# Reading the interface between a minibinder and HypC

The surface this binder covers takes in the target's N-terminal segment, several strands and loops, and one face of a helix near the C-terminus. The target is the bacterial hydrogenase maturation factor HypC, and the binder is a helical miniprotein of 69 residues. Every structure and binding effect described here is computed, not measured.

Target sequence: MCLAMPSKVVDVLNDDMAIIELGGVKKTISLGLVEDVTPGDYVIVHVGYALSKIDEDEALKTIALFEEMTKNESVAP

Starting binder: SSEAEAIIRFKYGMAGYLAKLTGDPSFLDLLVPKEHVALARRYYEENRDEIERFLRENGVKGMIEFLLN

Backbone model:
């Protein structure tokens, strides 16, 4: 059983760690299970680990839905 | 443990809620294996009140943070 969250890589701290962002929430995660991650890449995150890179077009639809949800909550009481 | 299983079921229910809220069932395809989509929807239905309470109390960002953990 695996719930995996799509996120954008906003910064790579070193070979082992990156900062990702989803819906305005940032989190430091491990890159120990993946290779060649750079800022601007999209990844699937599970339990603090990036499990794999995913294509931008595959990720953007889901990420955009999360962004819309956070924007609507912030501006619509 | 049973507590870990309960947490996982709650997270699946949250994914099911997100798919229902957005009106896009393909939303689940990225979050859970295809064979678990029906399970995610079932866990939402089973935990609807608790998930909606969590969202009311913590907001969408709080839910995202919980799911990322």
């Amino acid at each position: 059983m695996c719930l995996a969250m799509p996120s954008k890589v906003v910064d790579v701290l070193n070979d082992d760690m990156a900062i990702i962002e989803l819906g305005g929430v940032k989190k430091t995660i491990s890159l120990g299970l993946v290779e060649d991650v750079t800022p601007g890449d999209y990844v699937i995150v599970h339990v603090g680990y990036a499990l794999s890179k995913i294509d931008e077009d595959e990720a953007l639809k889901t990420i955009a839905l999360f962004e819309e949800m956070t924007k609507n909550e912030s501006v619509a009481p | 443990s049973s507590e870990a299983e309960a947490i996982i079921r709650f997270k699946y229910g949250m994914a099911g809620y997100l798919a229902k809220l957005t009106g896009d069932p393909s939303f689940l395809d990225l979050l859970v294996p295809k064979e678990h989509v029906a399970l995610a929807r079932r866990y939402y239905e089973e935990n609807r009140d608790e998930i909606e309470r969590f969202l009311r109390e913590n907001g969408v960002k709080g839910m995202i943070e919980f799911l990322l953990n």

Each candidate makes one or more swaps in the current lead, the best binder design up to that point.

## 1. K61T

What happens when Lys61, on the binder's fourth helix, becomes a shorter, uncharged threonine?

Result: K61T scores about level with the starting design, which remains the current lead. Lysine touches target Val25 and Thr70. Threonine keeps only Val25, which binder Glu65 now also meets, so the long, charged side chain seems dispensable.

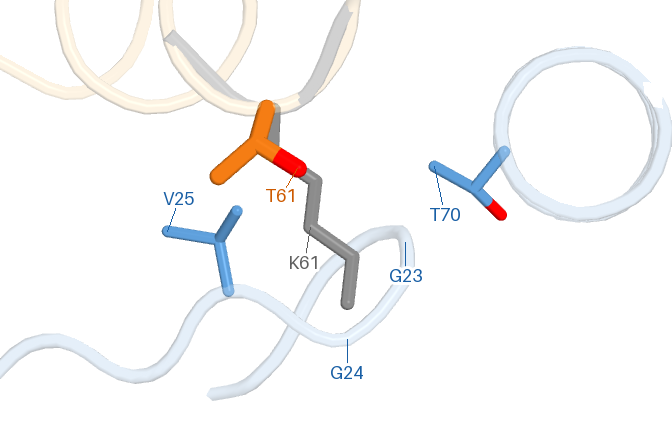
K61T beside target Val25 and Thr70, with the old side chain gray, the new one orange and target residues blue. Only one of the repeated predictions is pictured each time, with dashes for its possible hydrogen bonds; a bond that most other predictions lack is treated as absent in the text.

## 2. L31K

How does the binder's second helix respond to lysine in place of Leu31?

Result: L31K is a far poorer predicted binder and is dropped. Leucine rests against target Met5 while its backbone hydrogen-bonds to that of target Ala4. With lysine, the binder cannot be placed reliably, perhaps because a charge is costly where the chains approach so closely.

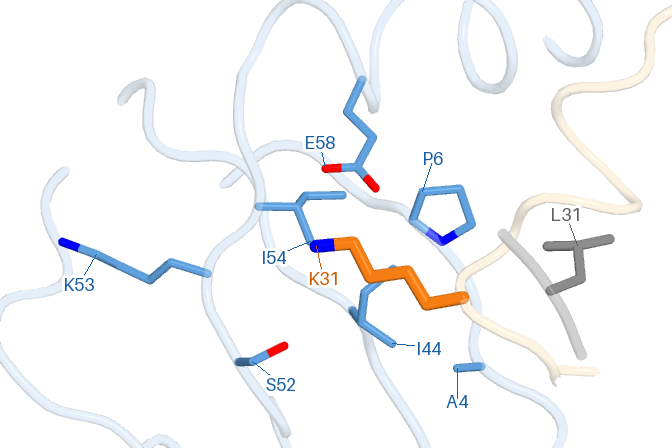
L31K overlaid on the earlier design's pose, near target Ala4, Pro6 and Ile44.

## 3. L21I

Does it matter if Leu21, on the binder's first helix, becomes its isomer isoleucine?

Result: Predicted binding is essentially unchanged, and the current lead stays. Both side chains lie against target Met69, suggesting that this nonpolar contact tolerates a shift in branching.

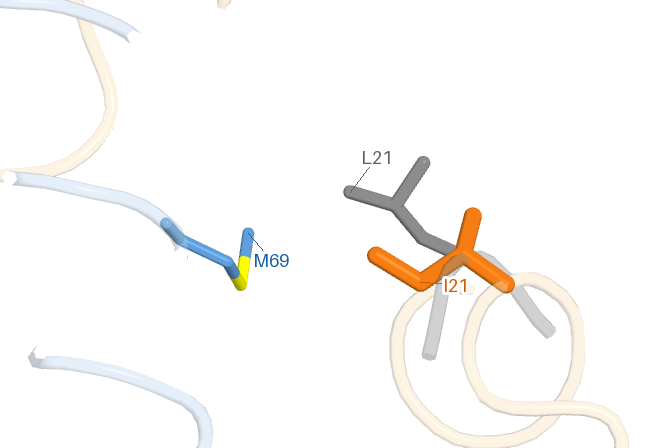
L21I next to target Met69.

## 4. T22F and L55P

What comes of putting phenylalanine in the binder's first helix and proline in its third?

Result: The pair scores about the same as the current lead and is not kept. Binder Thr22 touches target Leu65, and phenylalanine extends to target Met69 too. Binder Leu55 only grazes target Glu73, while proline makes no lasting contact. Proline often strains helices, so the swaps could offset each other, or both could be neutral.

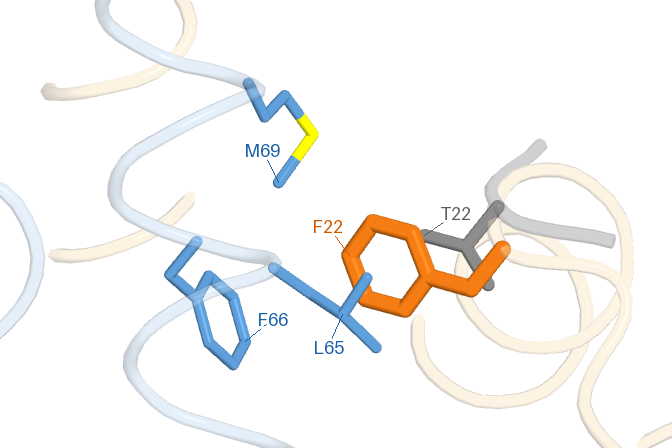
T22F with target Leu65, Phe66 and Met69.

## 5. I64K

What if Ile64, on the binder's fourth helix, becomes lysine?

Result: I64K is predicted to weaken binding greatly and is discarded. Isoleucine nestles among target Leu22, Gly23, Val25 and Phe66, where strands meet the helix. The lysine variant has no dependable bound arrangement, plausibly because this oily hollow offers a charge no partner.

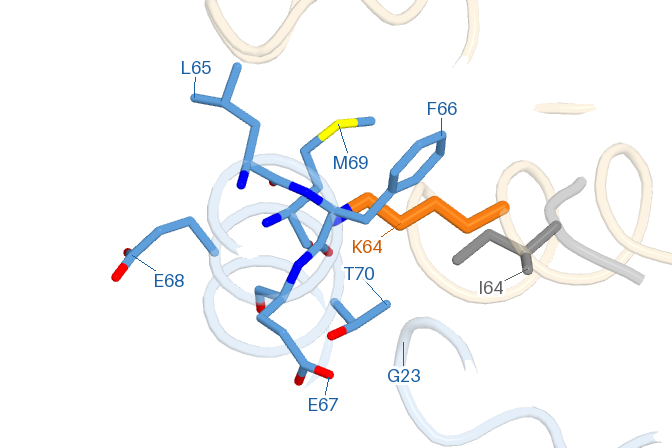
I64K overlaid on the earlier design's pose, near target Gly23, Phe66 and Met69.

## 6. I64T

How does threonine, uncharged and branched like isoleucine, fare at the same position?

Result: I64T scores far below the current lead, so Ile64 stays. The binder's placement is again uncertain. Threonine is smaller and carries a hydroxyl, so similar branching is apparently insufficient without isoleucine's nonpolar bulk against target Leu22, Val25 and Phe66.

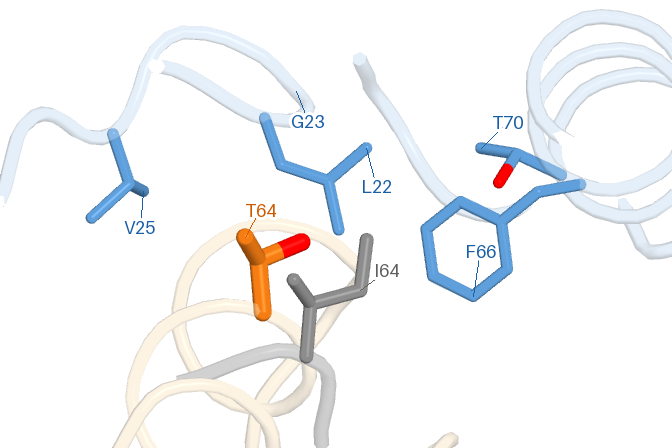
I64T among target Leu22, Gly23, Val25 and Phe66.

## 7. L68M

What does a flexible methionine do in place of Leu68, at the end of the binder's fourth helix?

Result: L68M is a poorer predicted binder and is set aside. Leucine contacts target Met5, Ile20 and Val45. Methionine keeps Ile20 but trades the others for target Leu22, Val25 and Lys27, while binder Glu65 also picks up Val25. Leucine's compact shape may fit these strands more closely.

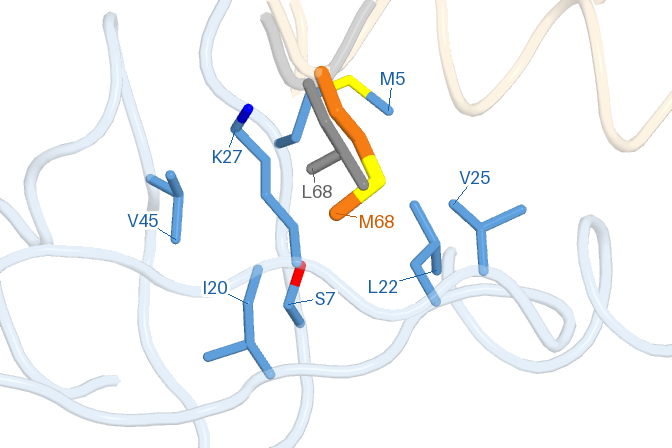
L68M with target Met5, Ile20, Leu22, Val25, Lys27 and Val45.

## 8. L30R and K61E

What follows from adding a positive charge to the binder's second helix while reversing one on its fourth?

Result: Together the swaps are predicted to weaken binding sharply, and neither is retained. In the current lead, binder Leu30 touches target Glu58, and binder Lys61 touches target Val25 and Thr70. The candidate yields no trustworthy complex, so contacts cannot explain the drop or assign it to either swap.

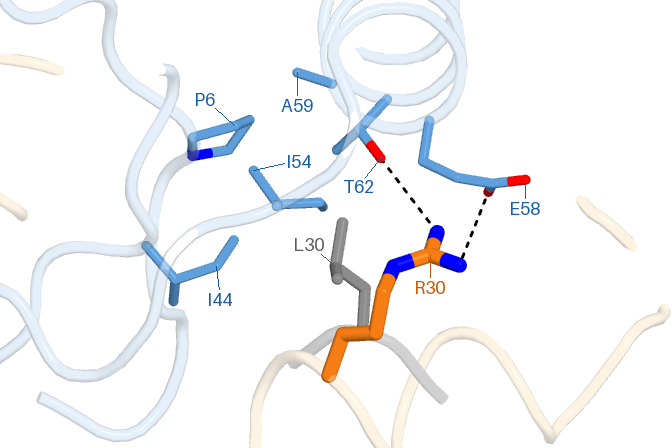
L30R near target Pro6, Glu58 and Thr62.

## 9. L30K

What does lysine do at binder position 30, with nothing else changed?

Result: L30K scores above the starting design and becomes the current lead. Where leucine lies against target Glu58, lysine lies against target Thr62. A positive side chain may suit the vicinity of that glutamate, although no salt bridge appears. Binder Glu65 also gains target Val25, but it does so in candidates 1 and 7 without any overall improvement.

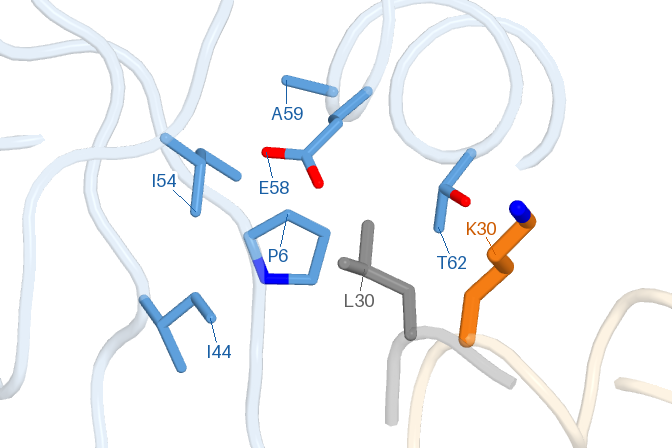
L30K with target Glu58, Ala59 and Thr62.

## 10. T22F

With Lys30 now in the binder, how does phenylalanine at position 22 perform alone?

Result: This candidate scores below the current lead, so Thr22 stays. Here threonine already reaches target Leu65 and Met69, and the ring finds no new partner. Meanwhile, binder Tyr12 loses touch with target Leu3, hinting that the extra bulk disturbs the seating of the first helix.

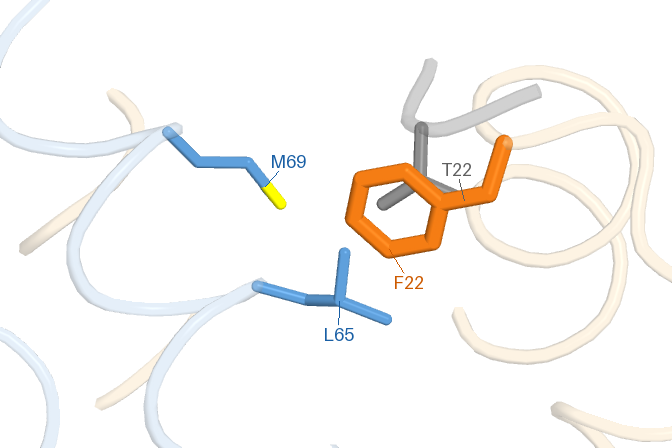
T22F beside target Leu65 and Met69.

## 11. H36V

What is the effect of exchanging His36, on the binder's third helix, for valine?

Result: H36V makes a far poorer predicted binder and is not adopted. Histidine rests on target Met1, whereas valine has no stable contact with the target. It is probably too short to reach the N-terminus, and its branching may also suit the helix less well.

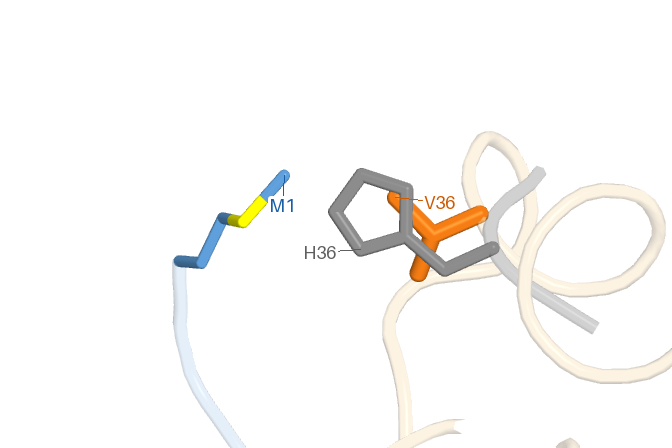
H36V next to target Met1.

## 12. K30R and L31I

What happens when neighbors on the binder's second helix each become a close chemical relative?

Result: The pair is predicted to strengthen binding, and both swaps enter the current lead. Like lysine, binder Arg30 touches target Thr62, but it adds a salt bridge to target Glu58 and lies against target Lys61 despite their like charges. Binder Ile31 preserves the backbone hydrogen bond to target Ala4 while exchanging target Met5 and Phe66 for Leu3. Binder Thr22 loses target Leu65.

Either swap could supply the gain. Arginine's acceptance here casts suspicion on K61E in candidate 8, though position 31 differs too.

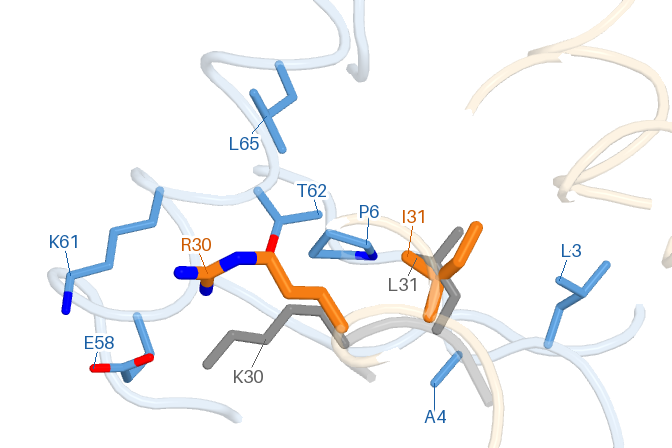
K30R and L31I with target Leu3, Ala4, Glu58, Lys61 and Thr62.

## 13. T22F

How does phenylalanine at position 22 behave in a binder carrying Arg30 and Ile31?

Result: T22F now gives a better predicted binder, which becomes the current lead. In this setting threonine touches only target Met69, whereas the ring spans target Leu65, Phe66 and Met69.

The neighbors adjust. Binder Leu18 gains target Phe66, and binder Phe27 leaves target Leu65 and Met69 for Thr62. Binder Arg30 gives up packing against Thr62 and gains a hydrogen bond to the backbone of target Lys61. The ring seems to pay off when there is nonpolar surface that threonine cannot reach, though candidate 4, complicated by its proline, shows that added reach is no guarantee.

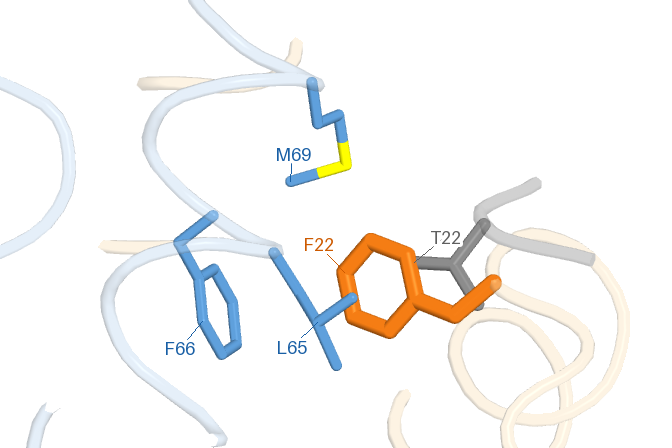
T22F alongside target Leu65, Phe66 and Met69.

## 14. L68E

What if the binder's Leu68 becomes a negatively charged glutamate?

Result: L68E scores far below the current lead and is dropped. Leucine sits against target Met5, Ile20 and Leu22, while the glutamate variant finds no convincing binding position. Stripping water from a carboxylate to bury it on this nonpolar patch is the likely cost.

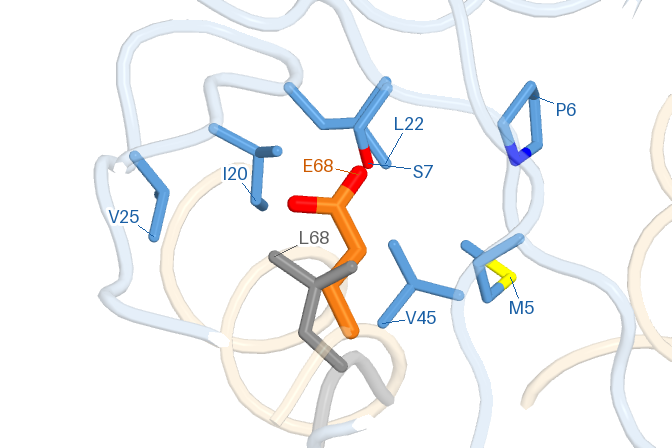
L68E overlaid on the earlier design's pose, near target Met5, Ile20 and Leu22.

## 15. A15G and I64F

What comes of shrinking a residue on the binder's first helix while enlarging one on its fourth?

Result: The combination is a much poorer predicted binder, leaving the current lead in place. Binder Ala15 only brushes target Leu3, while Ile64 contacts target Leu22, Val25, Phe66 and Met69. The new complex is too uncertain to read. Glycine may loosen its helix, or phenylalanine may overfill the hollow, and this candidate cannot separate those effects.

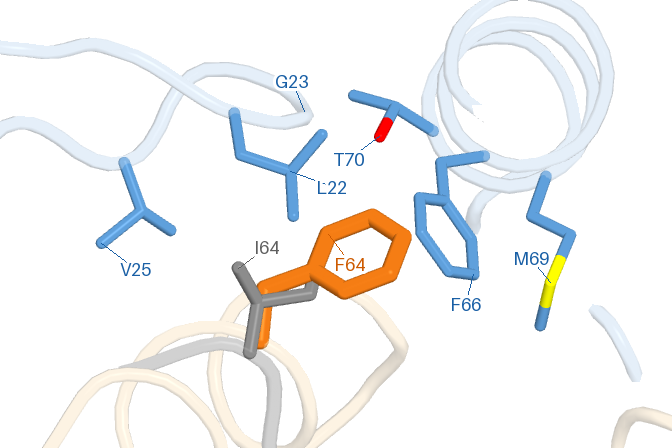
I64F among target Leu22, Val25, Phe66 and Met69.

## 16. F27Y and R30K

How does the binder's second helix take a hydroxyl on Phe27 together with a return to lysine at position 30?

Result: These swaps are predicted to weaken binding severely and are not carried forward. Phe27 packs against target Thr62 and Phe66, whereas tyrosine touches target Leu65 and makes a backbone hydrogen bond to Thr62. Lysine replaces arginine's hydrogen bonds to target Lys61 and Thr62 with a salt bridge to target Glu58 and contact with target Pro6.

Binder Ile31 gains target Met5, Thr62 and Phe66, but binder Lys11, Phe22 and Asp24 lose target Leu3, Phe66 and Leu65, respectively. This broad rearrangement may outweigh the salt bridge, though neither swap can be blamed alone.

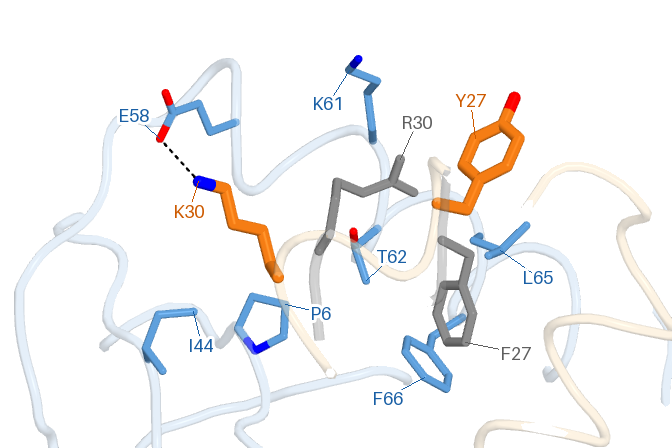
F27Y and R30K with target Glu58, Lys61, Thr62, Leu65 and Phe66.

## 17. F22L

What does leucine, nonpolar but not aromatic, do in place of the binder's Phe22?

Result: F22L scores below the current lead, so phenylalanine stays. Leucine keeps target Leu65 and Met69 but exchanges target Phe66 for Glu68. Binder Leu18, Leu21 and Asp24 lose target Phe66, Met69 and Leu65, respectively. Binder Phe27 regains target Leu65 and Met69, and binder Arg30 its salt bridge to Glu58, yet these apparently fail to offset the thinner coverage of target Phe66.

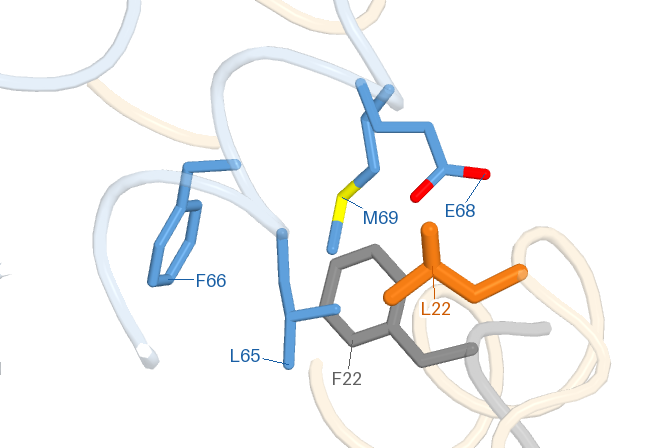
F22L beside target Leu65, Phe66, Glu68 and Met69.

## The final design

Candidate 13 is the best overall. It differs from the start by T22F, L30R and L31I, is a far better predicted binder, and has a confidently modelled interface.

Final binder: SSEAEAIIRFKYGMAGYLAKLFGDPSFLDRIVPKEHVALARRYYEENRDEIERFLRENGVKGMIEFLLN

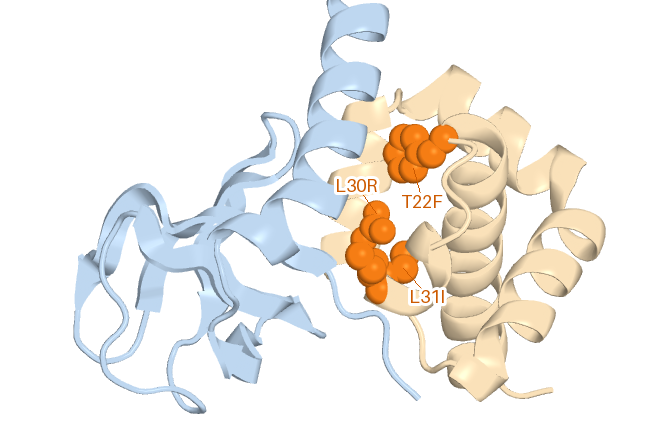
The whole final complex, with the target pale blue, the binder pale orange and the side chains that differ from the start as orange spheres.

## What HypC wants from a binder

The predictions favor branched, nonpolar side chains on the binder's fourth helix: isoleucine at 64 against target Leu22, Val25, Phe66 and Met69, and leucine at 68 against target Met5, Ile20 and Leu22. They disfavor lysine or threonine at 64, and glutamate or even methionine at 68.

At the target's N-terminus, they favor histidine over valine at binder position 36, covering Met1 alongside binder Ile8 and Tyr12. Binder position 31 appears to need a nonpolar residue such as leucine or isoleucine, with its backbone bonded to target Ala4, and lysine is best avoided there.

Along the target's helix, the favored combination is binder Phe22 and Phe27 around target Phe66, with binder Arg30 hydrogen-bonding to target Lys61 and Thr62. These positions seem interdependent, since the predicted benefit of Phe22 appears only with Arg30 and Ile31 present. Binder positions 21 and 61 look more forgiving, accepting isoleucine and threonine, respectively, with little predicted change.